User: The target is Cyclase.

Target sequence: MSKPHEPDNIEPPDTDLDLDTNADTDLGTEPIDAVGRLRVLIAGIPGARIVEGIVDAPFADVWAVMGDLEHGFGRFQPDMRHVRVLRRDGDRIEAHARSRYGMRARFDGVLRPGWCWLQSRFVIIGMAAVPEHGRTRVALTGGVRVPGRAAIVPVGATRELRRGLVRLGQAVEEG

Starting minibinder sequence: DRQKFIEAAADFANRHDEDALDFLAESLDIGGRLNGLSGIDPDDAEAVARRLKNPEVARALRRLVQ

Here is the predicted structure of the unmutated complex.
Amino acid sequence: MSKPHEPDNIEPPDTDLDLDTNADTDLGTEPIDAVGRLRVLIAGIPGARIVEGIVDAPFADVWAVMGDLEHGFGRFQPDMRHVRVLRRDGDRIEAHARSRYGMRARFDGVLRPGWCWLQSRFVIIGMAAVPEHGRTRVALTGGVRVPGRAAIVPVGATRELRRGLVRLGQAVEEG
Amino acid sequence: DRQKFIEAAADFANRHDEDALDFLAESLDIGGRLNGLSGIDPDDAEAVARRLKNPEVARALRRLVQ
């Protein structure tokens, strides 16, 4: 008399909920990594630079600074002063900015949570942020495009972008 | 560097099969507009399509630029 192991009595409720976790819904359906998207775009722009880092703060706090083009962006990217969003249609935006040397530019691009790509005739600005276990992985890019050619001439960009990451962390800490 | 973009875009799309087409459409559109086009450069789209592992994504990408 042996009671068989009863596979018919064991209904695995395992698709479920005790896995808790975002993990099973994340496999194969993860949102595309915005930092990875930025790397792909930058790979096609000679001379453009990208820097990456971790900000020790939740995504919402970090993006509240990064994505606020009018009041937050200048706190970590001081080369672009007086940013004004002129128009927004869904994720598409138009913005006007004045550099610290007085040069003005009109940008067209995309702004959505975790992702910003803006371009003008001569300048590109890219930003990405991805939540990572209570912290935020970020990436910053930038470059000046030489008129009449696809190449971008770097202008000390890596060190300035790294300074931007430091300033971003400071701005997020200050609130 | 067009070739680096093509390789990077295809490699990324191959790792993110479910969202690959939307990612490629947006990335290629940005790239074409950076080069003065009104949208996707069909030659770039074909070059990416040749590198895709998923033939359904490749066919869909080619269809977008027809």

Advisor: All structures and outcomes here are computed predictions, not laboratory measurements.

User: What happens with binder mutations K to W at position 4 and F to K at position 12?

Advisor: They are predicted to impair binding, so the start remains the working design. Binder K4 only grazes target A43, while F12 rests against target I32, D33, G36 and V40. The variant has no reliable placement. Putting a charge on that largely nonpolar patch is a plausible cause, though the mutations aren't tested separately.

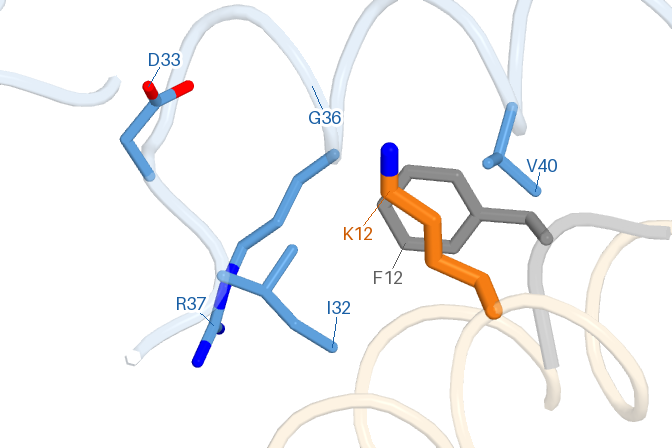
F to K at position 12, with the old side chain gray, the new one orange, and target I32, D33, G36, R37 and V40 blue. Each close-up shows one of several predicted models, with close polar atoms joined by dashes; only those that persist from model to model count as bonds in the text.

User: And D to S at position 1 with D to P at position 17?

Advisor: This pair is predicted to be beneficial, and both enter the working design. Binder position 1 shifts its backbone hydrogen bond from target G44 to A43, while position 17 makes no lasting contact either way. The contacts don't clearly explain the gain.

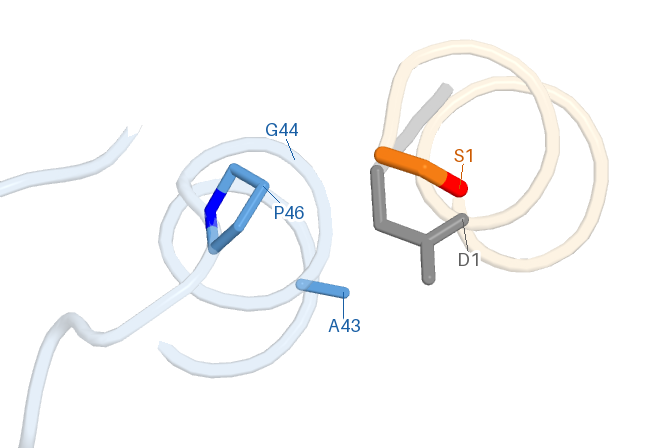
D to S at position 1, beside target A43, G44 and P46.

User: What about S to D at position 1 and E to D at position 26?

Advisor: The variant is predicted to bind far more weakly and is dropped. Binder S1's backbone bond to target A43 and E26's salt bridges to target R37 and R112 give way to an uncertain binding mode. Aspartate is shorter and may reach the arginines less comfortably, but reverting position 1 could also contribute.

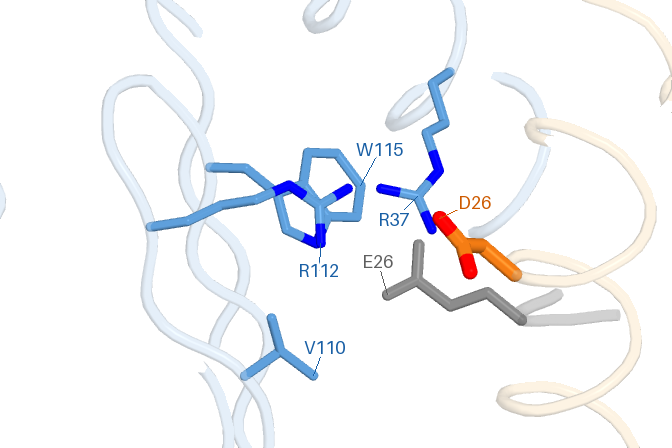
E to D at position 26, with target R37, V110, R112 and W115.

User: How do F to Y at position 5 and E to Q at position 18 fare?

Advisor: They are predicted to be very harmful, so neither is kept. Beforehand, binder F5 lies against target V40, and E18 has no stable partner. Afterward, the binder cannot be placed with confidence, leaving it unclear which mutation is responsible.

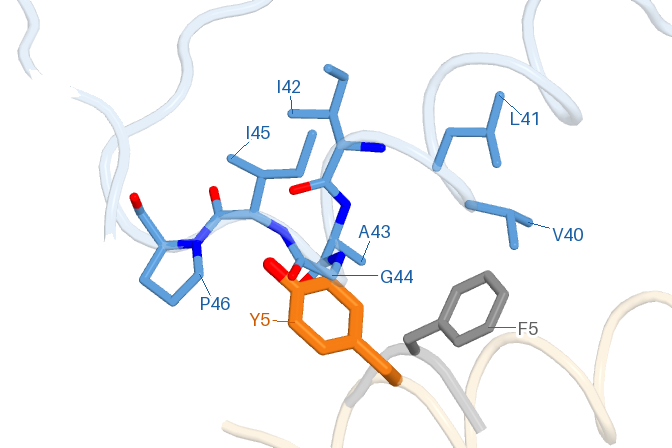
F to Y at position 5, overlaid on the earlier design's pose, near target V40 through P46.

User: What does D to P at position 19 do alone?

Advisor: It is predicted to be neutral, and the working design keeps D19. That aspartate leans on target I32, which proline only brushes, suggesting that close contact here matters little.

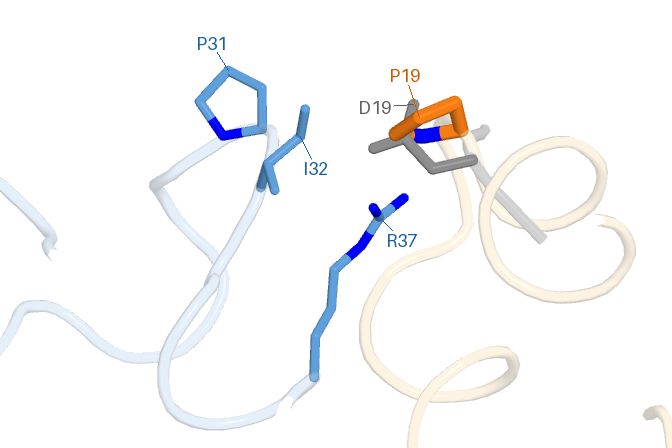
D to P at position 19, beside target P31, I32 and R37.

User: And E to G at position 18 with I to T at position 30?

Advisor: Together they are predicted to improve binding, and both carry forward. In the binder's loop, G18 lightly touches target L27 and G28, where E18 makes no consistent contact. On the second helix, T30 sits against target L41 and W117, as isoleucine does. A more flexible loop or a smaller residue at position 30 could be responsible.

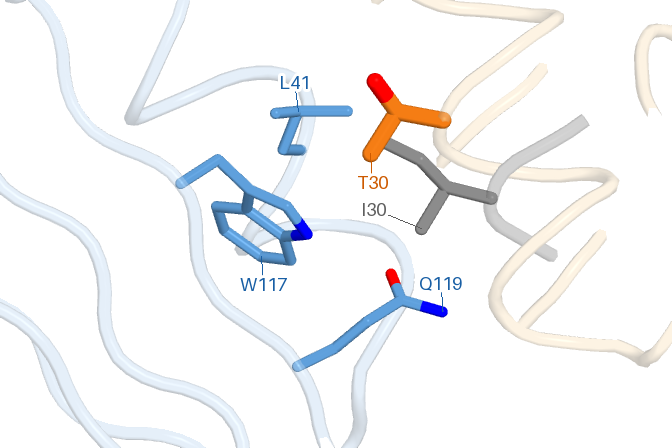
I to T at position 30, with target L41, W117 and Q119.

User: What about K to L at position 4 and S to E at position 27?

Advisor: These are predicted to be strongly deleterious and are set aside. Binder K4 skims target A43, and S27 skims target R37 and L41, whereas the variant finds no dependable pose. Glutamate might crowd a charge against L41, although losing the lysine may matter too.

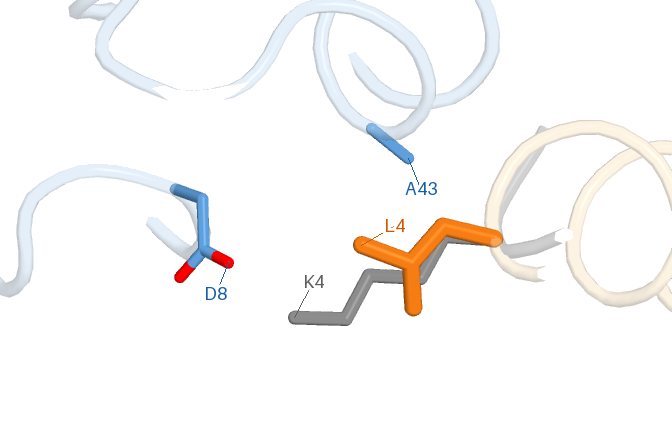
K to L at position 4, overlaid on the earlier design's pose, with target D8 and A43.

User: How about D to E at position 22 and G to Y at position 31?

Advisor: This variant is predicted to bind more tightly and becomes the working design. Neither original residue holds a target contact, but binder E22 now forms a salt bridge with target R37, and Y31 lies over target G44. Glycine leaves room for a ring to approach the backbone, and glutamate adds reach, so either may help.

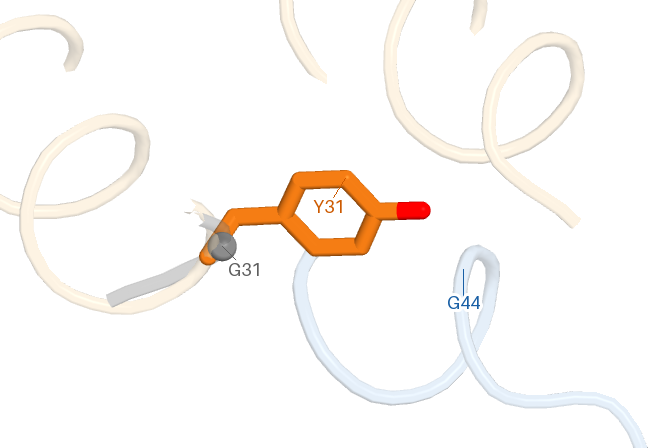
G to Y at position 31, beside target G44.

User: What follows from Y to Q at position 31 and R to Q at position 33?

Advisor: They are predicted to impair binding severely, and neither stays. Binder Q31 only grazes target L41 and G44. Binder R33 touches target R92, despite their like charges, and makes a backbone hydrogen bond with target Q119, whereas Q33 merely brushes Q119. Binder F5 also loses target L41, though L34 gains target W117. Thinner packing at both mutated sites probably contributes.

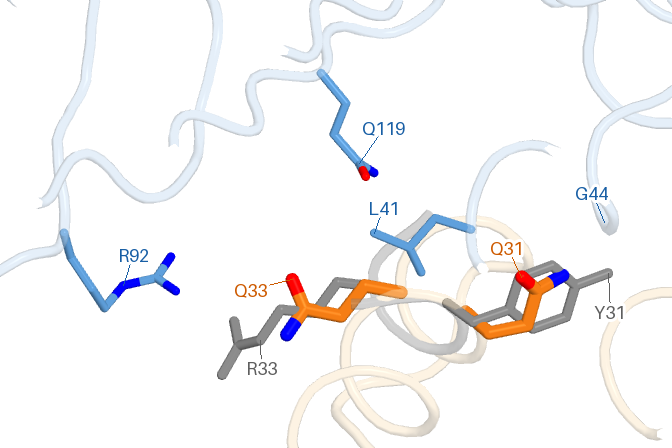
Y to Q at position 31 and R to Q at position 33, with target L41, G44, R92 and Q119.

User: And S to T at position 1 with D to N at position 19?

Advisor: The pair is predicted to be harmful, leaving the working design unchanged. Binder T1 keeps the backbone bond that S1 now makes with target G44. Binder N19 touches target P31 as well as I32, while P17 loses a contact it has acquired with target G28. These small shifts offer no clear explanation.

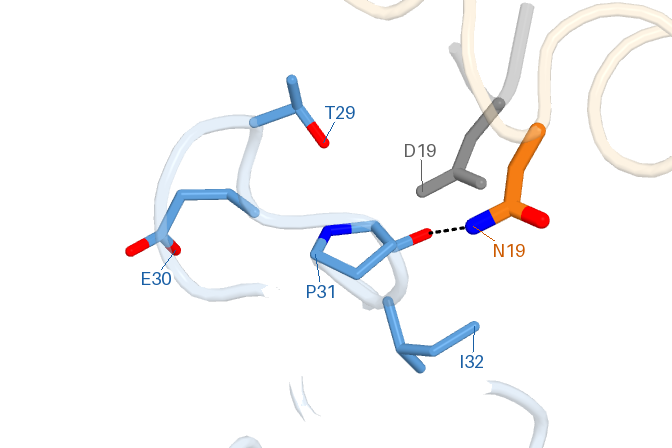
D to N at position 19, near target T29, E30, P31 and I32.

User: What happens with E to D at position 26 and R to M at position 33?

Advisor: Much weaker binding is predicted, so both are discarded. Binder D26 still bridges target R37 and R112, and M33 keeps target Q119 but leaves R92. Binder F12 and H16 lose target I32, which E22 picks up, and P17 loses target G28. The shorter acid may shift the binder to reach the arginines. Both variants with D26 fare badly, though neither isolates it.

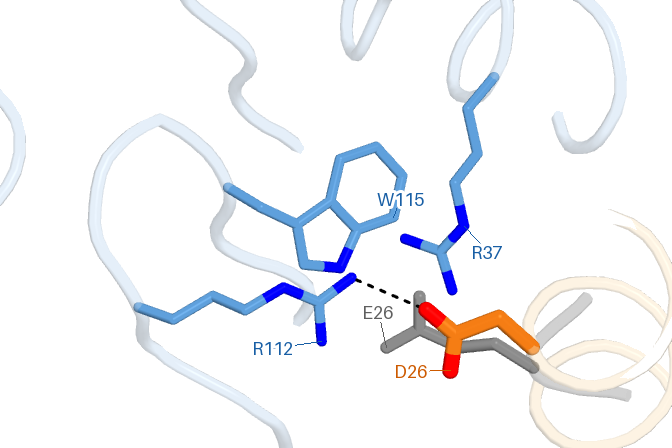
E to D at position 26, with target R37, R112 and W115.

User: What does L to Y at position 34 do?

Advisor: It is predicted to be helpful and joins the working design. Like leucine, binder Y34 nestles against target I45, I124 and R145, with a backbone hydrogen bond to R145. Binder Y31 gains a hydrogen bond to target G44's backbone, while F12 and H16 lose target I32 and P17 loses target G28. The larger ring may seat the second helix better.

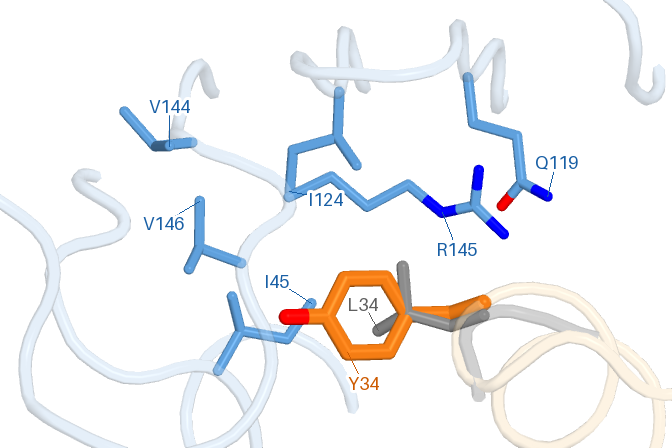
L to Y at position 34, among target I45, Q119, I124 and R145.

User: How do T to M at position 30 and G to Y at position 36 fare?

Advisor: The combination is predicted to be highly deleterious and isn't kept. Binder M30 retains target L41 but trades W117 for W115, and Y36 loses glycine's light touch on target R145. Binder Y34 gains target Q119, while S1 loses its bond to target G44. Methionine may be too long, or the loop may need glycine's flexibility.

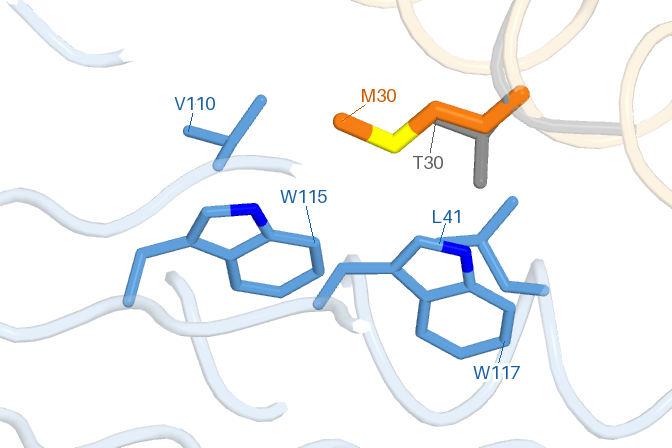
T to M at position 30, with target L41, V110, W115 and W117.

User: And R to D at position 33?

Advisor: That mutation is predicted to impair binding, so R33 stays. Binder D33 keeps the backbone bond with target Q119 but loses the one with R145, along with the R92 contact. Removing the repulsion apparently isn't enough when the side chain is this short.

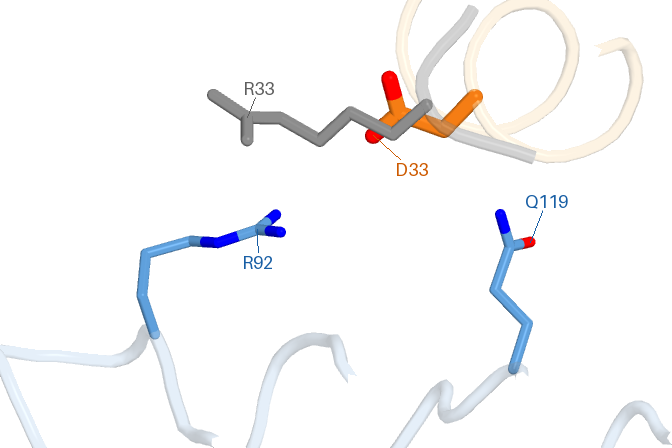
R to D at position 33, beside target R92 and Q119.

User: What about F to Y at position 5 with R to E at position 33?

Advisor: The pair is predicted to be harmless but no better, and the working design stands. Binder Y5 covers target V40 and L41 as F5 does, so tyrosine can fit here. Binder E33 keeps both backbone bonds and forms a salt bridge with target R92. The mutations may each matter little, or their effects may cancel.

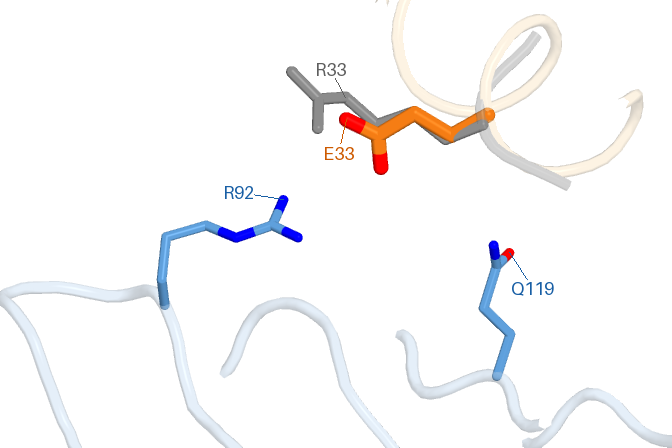
R to E at position 33, beside target R92 and Q119.

User: And T to V at position 30?

Advisor: The variant is predicted to bind more weakly, so T30 remains. Both residues contact target L41 and W117, but with valine, binder E26 loses its salt bridge to target R37 and gains a hydrogen bond to target W115. Since threonine and valine are similar in shape, the hydroxyl may help organize the neighboring polar contacts.

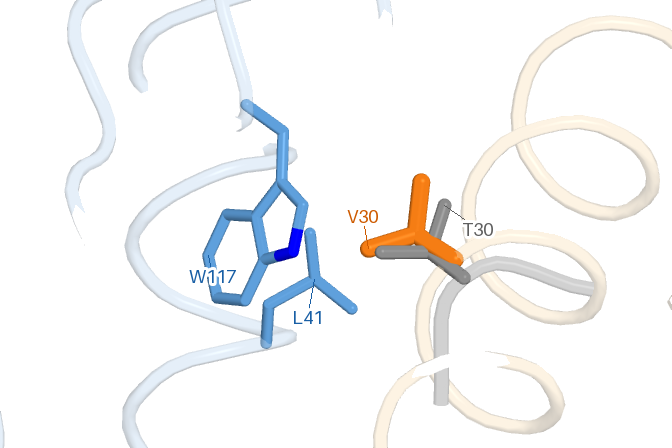
T to V at position 30, with target L41 and W117.

User: Which design comes out best overall?

Advisor: The working design, which is predicted to bind far more tightly than the start: SRQKFIEAAADFANRHPGDALEFLAESLDTYGRYNGLSGIDPDDAEAVARRLKNPEVARALRRLVQ

It carries S1, P17, G18, E22, T30, Y31 and Y34, and its interface is modelled with confidence.

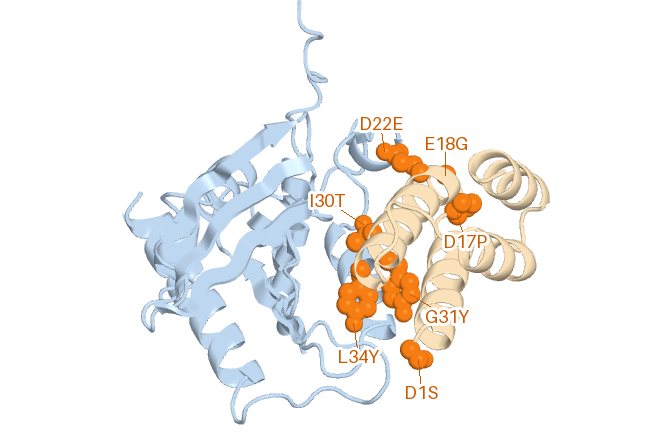
The whole final complex, with the target pale blue, the binder pale orange, and side chains that differ from the start as orange spheres.

User: What does this target want from a binder?

Advisor: The predictions favor nonpolar cover around target V40, supplied by binder F5, A8, F12 and F23, and glutamate at position 26 to pair with target R37 and R112. Against target L41 and W117, they prefer threonine to valine at position 30. They favor tyrosine at 31, over target G44, and at 34, against target I45, I124 and R145. Position 33 accommodates arginine or glutamate, both of which preserve backbone bonds with target Q119 and R145.

Single mutations argue against valine at 30 and aspartate at 33. With less certainty, since they come from paired mutations, the predictions also disfavor lysine at 12, aspartate at 26, glutamate at 27, methionine at 30 and glutamine at 31.